Interviewer: The target is a YlbF family regulator from a Bacillota bacterium: MIKEKAAELAAAIKESEEYKGLQSARARVKLDPNASDLLDRLQLLQEKIIGLQQQGQAITQEVVEELRTLEGQMQLNLTLRHMVESQQKFEDLMDGVNQILAETLN

The starting binder is a nanobody: QWQLVESGGGLVQAGGSLRLSCTASGFISLTSIDGWYRQTAGNEREWVAFIVFLGKKAYADSVKGRFTISRDNAKNTVYLQMNSLKPEDTAVYYCATITALEDGWISWGQGTPVTVSS

Folding the sequences together gives this model.
Amino acid sequence: MIKEKAAELAAAIKESEEYKGLQSARARVKLDPNASDLLDRLQLLQEKIIGLQQQGQAITQEVVEELRTLEGQMQLNLTLRHMVESQQKFEDLMDGVNQILAETLN
Amino acid sequence: QWQLVESGGGLVQAGGSLRLSCTASGFISLTSIDGWYRQTAGNEREWVAFIVFLGKKAYADSVKGRFTISRDNAKNTVYLQMNSLKPEDTAVYYCATITALEDGWISWGQGTPVTVSS
């Protein structure tokens, strides 16, 4: 019963404008080589930073400058800005769902 | 000016739970990494958890399976759900943001103390 209701909720989320908008925005990133490259570089850099912290190593000025350069490049890419906006809308939807659950179970 | 405000600390018995919150007053960018550190007296700050804007999470080995980091972008708030707390989790917890938008690469909150009694 609980798993059935969870599946129904997931189906409703997939039909939402927020979910569809995010999926569309992600597809546009895959079709935009500049946007895809920037996102891949960001993910690798963030994995490097996390790895340094897991190993107890300092985050160097070189890594910080690389992050700053990437930030500037990503701010100029309209496909990535659209995806960020779509991600925020979807997260707002999910925060609303999670808030209903939290309030109901209290 | 970036300001980070923590809340949710306190005293709890071993095995209990607490939820920490950290609200940012500045813009959070796609490249920002948000997280939590903790510090005991006489020691350096210890990394606890990170979350990136697109949702990837990472945890220190000492808290994996017990702590969960999450984010509410509408409120510019990062949470740390701490379950199955142990006396060794006793520390001042600081939220932090690694960002390329400031001359200093990391911004710190003021800290919120957490005490776990046996």

Designer: Nothing here is measured in a lab; every structure and outcome is a computed prediction.

Interviewer: Numbering sequentially along each chain, the first trial makes S29G, L30F, L101Y and D103P. Is that a stronger or weaker candidate for binding?

Designer: Stronger, by prediction. Binder Leu30 touches target Leu42, Met74 and Val84. The larger Phe30 gives up Leu42 but adds Gln75, Leu80 and Arg81, plausibly filling this partly hydrophobic patch better. Target Glu71 loses its hydrogen bond from Ser29 and gains bonds from Tyr101 and the Phe30 backbone, while Pro103's backbone bonds to target Arg68. All four edits carry forward and share the credit.

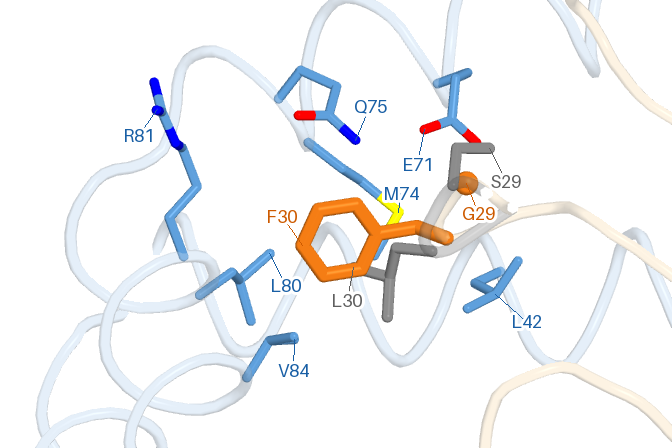
L30F and S29G near target Glu71, Met74 and Val84, with old side chains gray, new ones orange and target residues blue. Only one of the repeated predictions is pictured each time, with dashes for its possible hydrogen bonds; the discussion ignores those that don't recur across predictions.

Interviewer: If A58F and E102W are made, does binding suffer?

Designer: No, it is predicted to hold steady. Binder position 58 touches target Ile50 with either side chain, and Trp102 loses Glu102's backbone hydrogen bond to target Arg68. Edits are kept only when the design improves, so these are dropped.

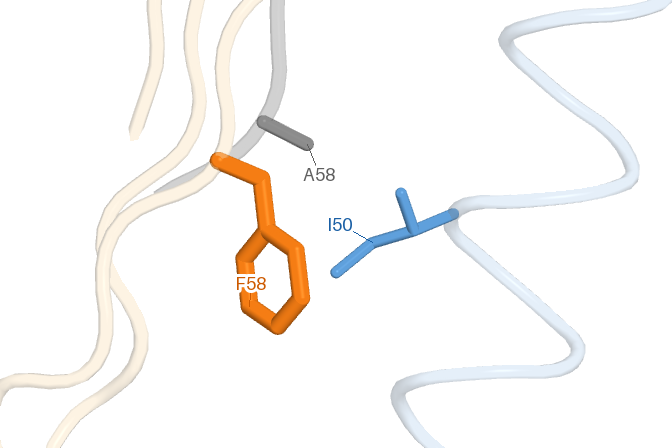
A58F beside target Ile50.

Interviewer: Do E102A, G104D and W105G weaken the interaction?

Designer: No, the modelled interaction tightens, and all three stay. Binder Trp105 rests against target Ile59 and Val64, which Gly105 only grazes, but binder Ile98 now meets target Ile49 and Ile59. Ala102 keeps the backbone bond to target Arg68, and Asp104 makes little contact. Shedding bulk may let this loop, CDR3, settle better, though no edit is isolated.

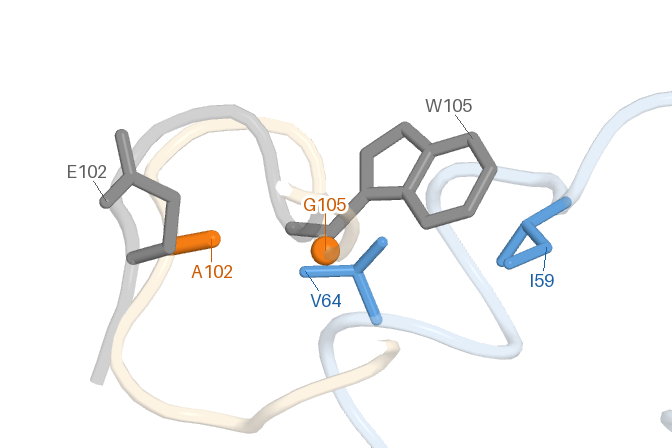
W105G and E102A with target Ile59 and Val64.

Interviewer: Does a variant with F27P, I33L and G105A outperform the best design so far?

Designer: No, predicted binding is on par. Pro27 loses Phe27's contact with target Gln75, while Leu33 keeps target Gln46 and Ile49 and adds Ile50. Ala105 remains peripheral. The gains and losses may cancel.

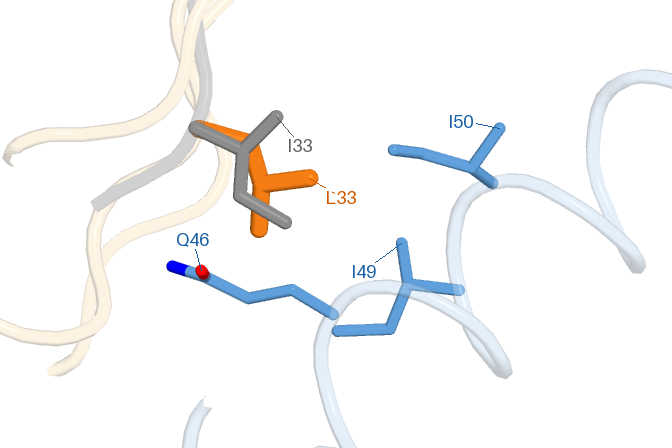
I33L among target Gln46, Ile49 and Ile50.

Interviewer: Would F30I, V52T, L54F and T99S make a stronger or weaker candidate?

Designer: Neither; it is computed to be equivalent. Binder Ile30 loses target Leu80 and Arg81 but holds Met74, Gln75 and Val84. Phe54 may compensate by lying against target Leu39, Leu42, Met83 and Val84, where leucine makes little contact. Thr52 still meets target Gln46, and position 99 hardly participates.

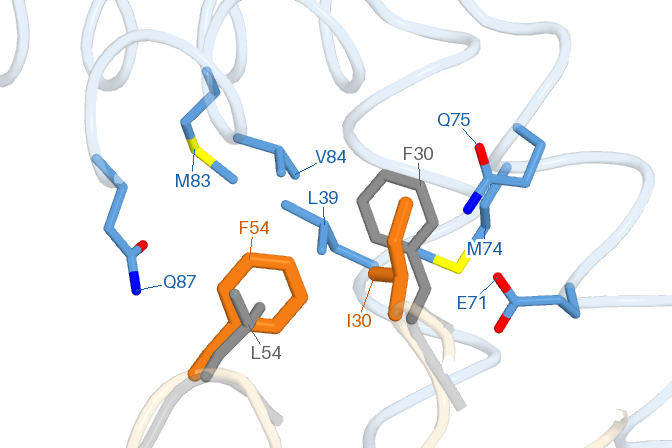
F30I and L54F near target Leu39, Met74, Met83 and Val84.

Interviewer: Would binding suffer with I33N, K56T and I98E?

Designer: Yes, severely, in the prediction. The binder can't be placed reliably, so there are no new contacts to read. Beforehand, Ile33 touches target Gln46 and Ile49, Ile98 touches target Ile49 and Ile59, and Lys56 has no lasting partner. Putting polar and charged groups against those target isoleucines is the likely cost.

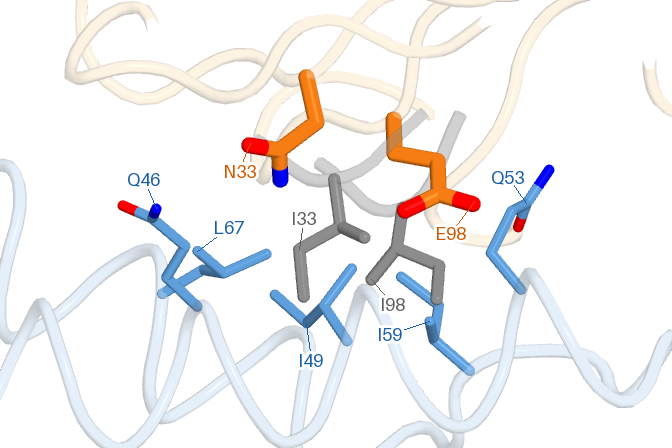
I98E and I33N with target Gln46, Ile49 and Ile59.

Interviewer: Do G29R, T31F, T99W and Y101K weaken the interaction?

Designer: Yes, the predicted weakening is large. Binder Thr31 tucks against target Leu42 and Leu70 and hydrogen-bonds to Glu71. Phe31, bulkier and without a hydroxyl, loses that arrangement and lies toward target Met74 and Gln75, perhaps displacing binder Phe30, which loses Met74. Lys101 gives up tyrosine's contact with Glu71, while Arg29 and Trp99 add almost nothing.

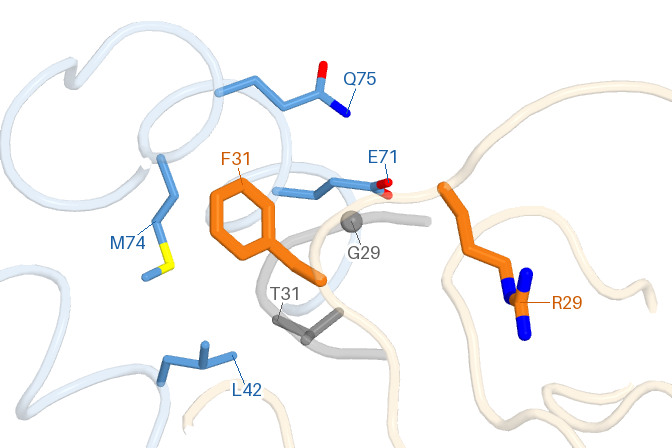
T31F and G29R near target Leu42, Glu71 and Met74, with the old binder laid onto the new pose.

Interviewer: Is it fair to say F53A with A100R outperforms the best design so far?

Designer: No, it is predicted to underperform badly. Ala53 loses the phenyl ring's contact with target Val84. Binder Ala100 sits against target Leu67, Arg68 and Glu71; with arginine there, it loses Leu67, and the backbone bonds from binder positions 100, 102 and 103 to Arg68 all disappear. A long, positive side chain probably fits poorly beside that arginine.

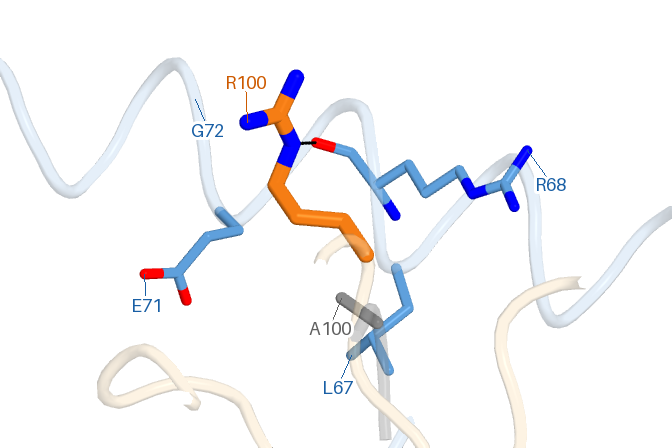
A100R beside target Leu67, Arg68 and Glu71.

Interviewer: Is the candidate stronger or weaker with V52T and F53Y?

Designer: Neither, the prediction suggests. Binder Thr52 keeps target Gln46, and Tyr53 keeps target Val84. Both roughly preserve shape while introducing a hydroxyl, which seems tolerated but brings no new hydrogen bond.

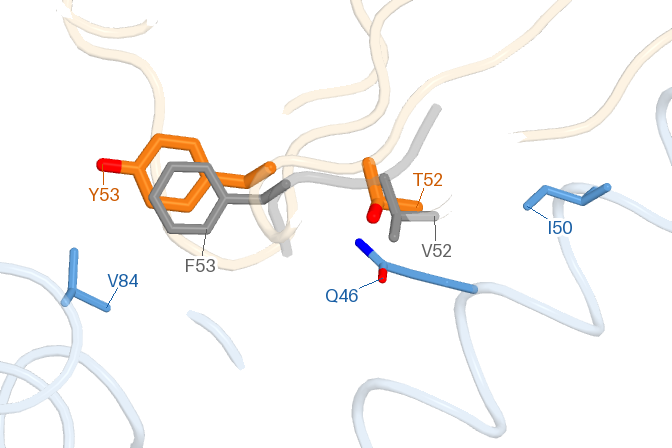
V52T and F53Y with target Gln46, Ile50 and Val84.

Interviewer: If I98Y, A100Q and G105W are made, does binding suffer?

Designer: Yes, it is expected to suffer greatly. Binder Tyr98 trades contact with target Ile49 for a hydrogen bond to Gln53, and Trp105 reaches target Val64 and Leu67. But Gln100 loses target Leu67 and Arg68, and neither its backbone nor Ala102's still bonds to Arg68. The added bulk may unseat the loop.

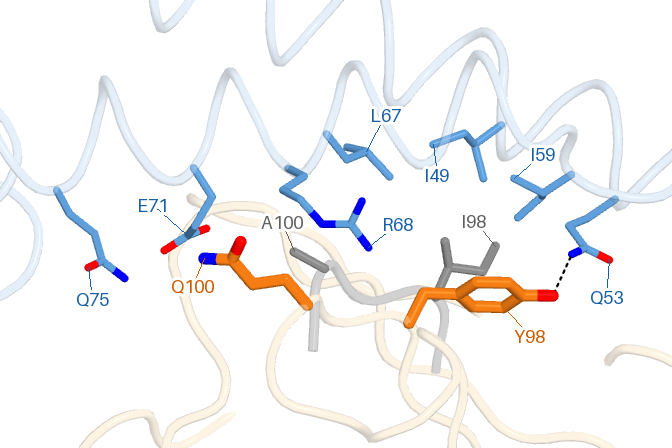
A100Q and I98Y near target Ile49, Gln53, Leu67 and Arg68.

Interviewer: Do F30T and Y101H weaken the interaction?

Designer: Yes, sharply, as modelled. Binder Thr30 keeps the backbone bond to target Glu71 but loses all of phenylalanine's packing, including target Met74, Leu80 and Val84. Threonine is probably too small and polar for that patch. His101 also only brushes Glu71, where tyrosine lies against it.

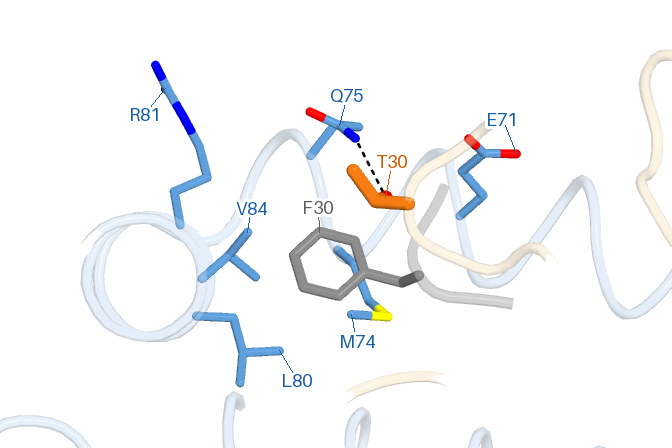
F30T with target Glu71, Met74, Leu80 and Val84.

Interviewer: Do G29Y, T31F and V52R together outperform the best design so far?

Designer: No, predicted binding falls far short. Binder Arg52 leaves target Gln46 and forms a salt bridge with Glu47, while Tyr29 finds no stable partner. Phe31 again loses threonine's bonds to target Glu71 and takes up Met74, as binder Phe30 loses both Met74 and its Glu71 bond. The salt bridge apparently can't offset that disruption.

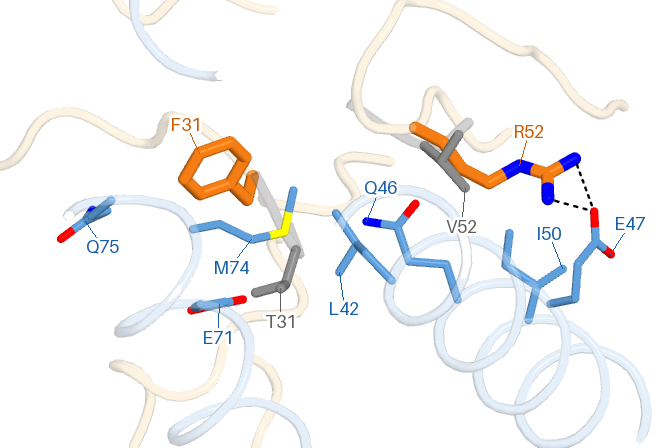
T31F and V52R near target Glu47, Glu71 and Met74.

Interviewer: Would I98Y with A100T be a stronger or weaker candidate?

Designer: Much weaker, by prediction. Binder Tyr98 again leaves target Ile49 and bonds to Gln53, which loses its bond to binder Tyr37. Thr100 still touches target Leu67 and Arg68, yet the loop's three backbone bonds to Arg68 vanish. Even threonine may be too large here, although Tyr98 could also be responsible.

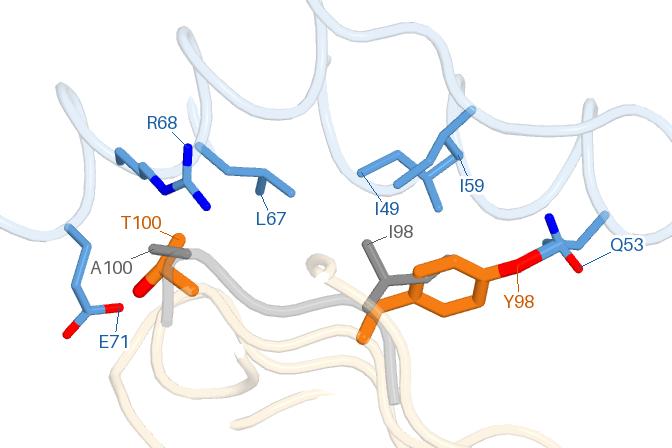
A100T and I98Y with target Ile49, Gln53 and Arg68.

Interviewer: Would binding suffer with G29K, I33L, I98L and Y101W?

Designer: Yes, the computed loss is large. Binder Lys29 and Trp101 make no lasting contact, so tyrosine's packing against target Glu71 goes. Leu33 keeps target Ile49 but loses Gln46, while Leu98 keeps target Ile49 and Ile59 and adds Leu67. Since I33L is tolerated in an earlier combination, suspicion leans toward the other edits.

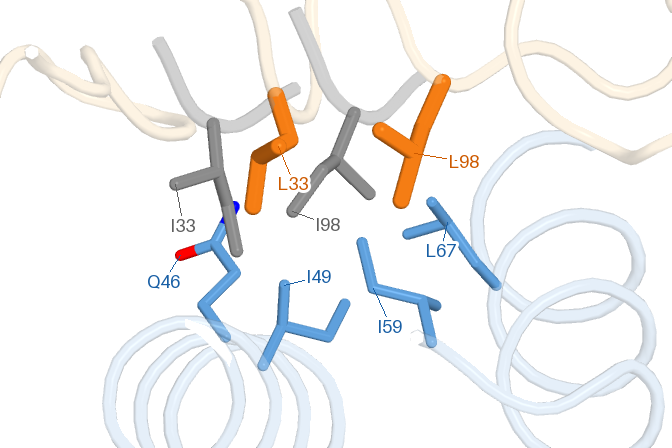
I98L and I33L among target Gln46, Ile49, Ile59 and Leu67.

Interviewer: Do F27Q and A58Y weaken the interaction?

Designer: No, it is predicted to tighten, and both carry forward. Gln27 gives up Phe27's contact with target Gln75, while Tyr58 reaches target Ile50, which Ala58 by now doesn't reliably touch. Covering that hydrophobic side chain may help, but Phe58 also touches it in an earlier trial that brings no gain, so the credit is uncertain.

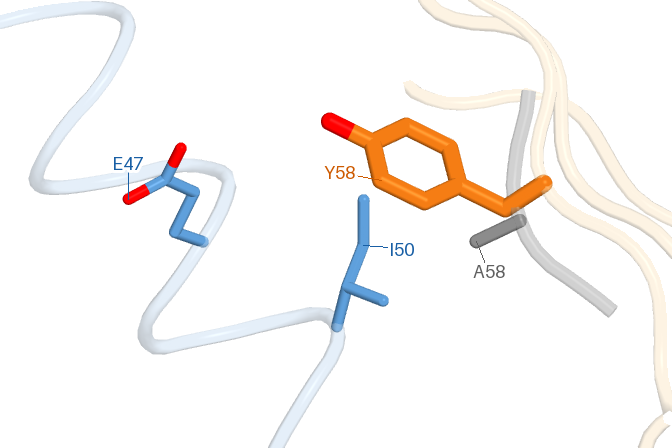
A58Y beside target Glu47 and Ile50.

Interviewer: Does a variant with F30V, T31N and I106F outperform the best design so far?

Designer: No, it underperforms in the prediction. Binder Val30 holds target Met74 and Val84 but loses Gln75, Leu80 and Arg81. Asn31 loses target Leu70 and swaps threonine's side-chain bond to Glu71 for one to the Leu67 backbone. Phe106 loses isoleucine's contact with target Ile59. Thinner packing is a plausible cause.

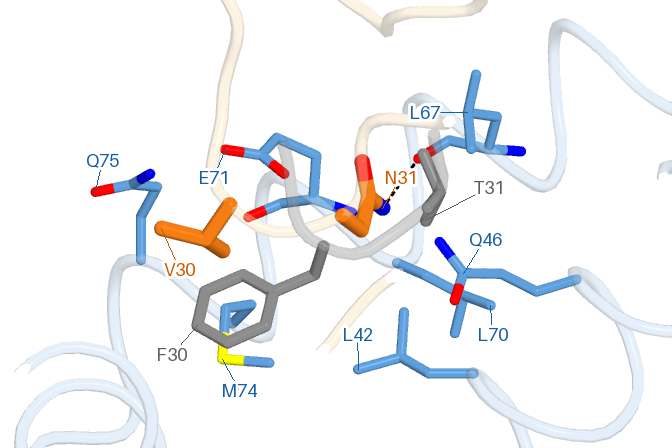
T31N and F30V near target Leu67, Leu70, Glu71 and Met74.

Interviewer: Do G29S, V52T and Y101V give a stronger or weaker candidate?

Designer: Weaker, as computed. Binder Ser29 regains its hydrogen bond to target Glu71, but Val101 loses contact with that residue, and Ala102 and Pro103 lose their bonds to target Arg68. Thr52 keeps target Gln46 and appears in two neutral trials, so losing Tyr101 seems a likelier cause.

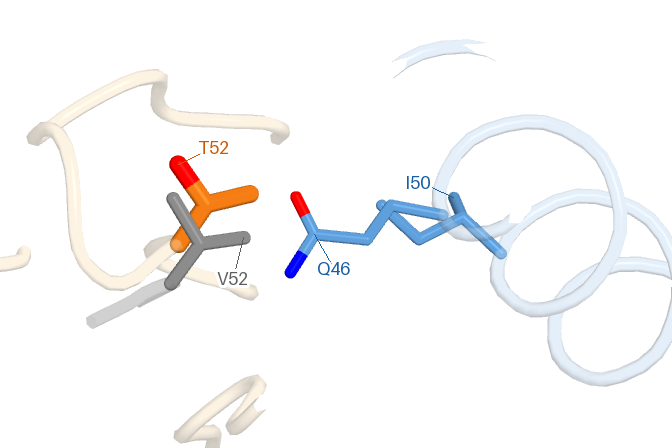
V52T beside target Gln46 and Ile50.

Interviewer: If F30T, F50I, P103M and I106V are made, does binding suffer?

Designer: Yes, it is predicted to. Thr30 again loses the patch around target Met74. The binder's new Ile50 still touches the target's Ile50 but not Gln53, and Val106 no longer reaches target Ile59. Met103 preserves the backbone bond to target Arg68, which points toward the three shrunken side chains.

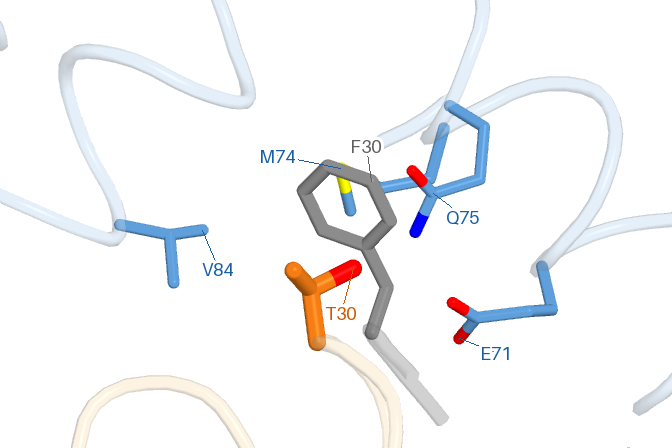
F30T near target Glu71, Met74 and Val84, with the old binder laid onto the new pose.

Interviewer: Do G29E, F30L and I33L weaken the interaction?

Designer: Yes, the modelled interaction weakens. Binder Glu29 brings a negative charge close to target Glu71, probably repelling it. Leu30 keeps only target Met74 and Val84, and both it and Thr31 lose their backbone bonds to Glu71. Leu33 retains isoleucine's partners.

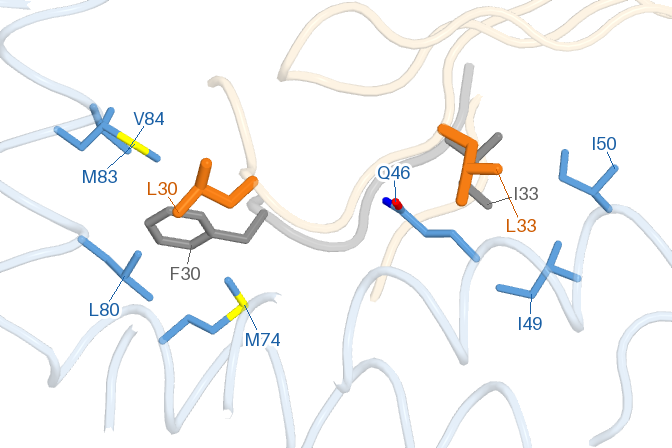
F30L and I33L with target Ile49, Ile50, Met74 and Val84.

Interviewer: Which design is best overall?

Designer: The one with F27Q, S29G, L30F, A58Y, L101Y, E102A, D103P, G104D and W105G. It is predicted to bind far better than the start, with moderate confidence in its interface. Its sequence is: QWQLVESGGGLVQAGGSLRLSCTASGQIGFTSIDGWYRQTAGNEREWVAFIVFLGKKYYADSVKGRFTISRDNAKNTVYLQMNSLKPEDTAVYYCATITAYAPDGISWGQGTPVTVSS

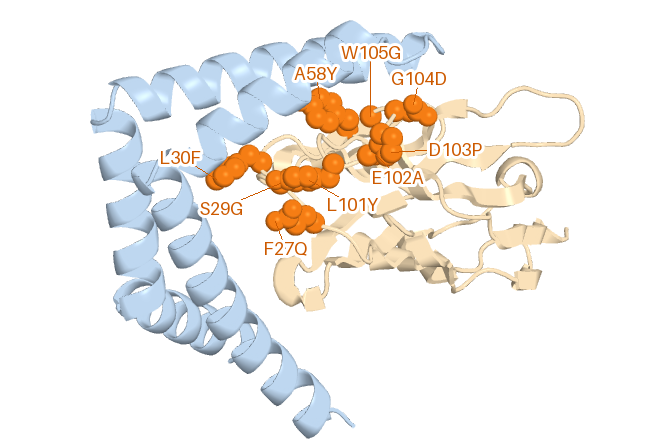
The final complex, target pale blue and binder pale orange, with side chains that differ from the start as orange spheres.

Interviewer: What does this target want from a binder?

Designer: The edits come in groups, so these preferences are inferred. The predictions favor a large hydrophobic residue, especially phenylalanine, at binder position 30, against target Met74, Leu80 and Val84. Around target Glu71 they favor binder Gly29, a compact, hydrogen-bonding Thr31, and Tyr101. A small Ala100 appears to let the CDR3 backbone bond to target Arg68. Target Ile49, Ile50 and Ile59 suit aliphatic side chains at binder positions 33, 98 and 106, with aromatics at 50 and perhaps 58, while an aromatic at 53 covers target Val84.

On the binder, the predictions disfavor bulk at 31 and 100, small residues at 30, polar ones at 33 and 98, and large or charged ones at 29.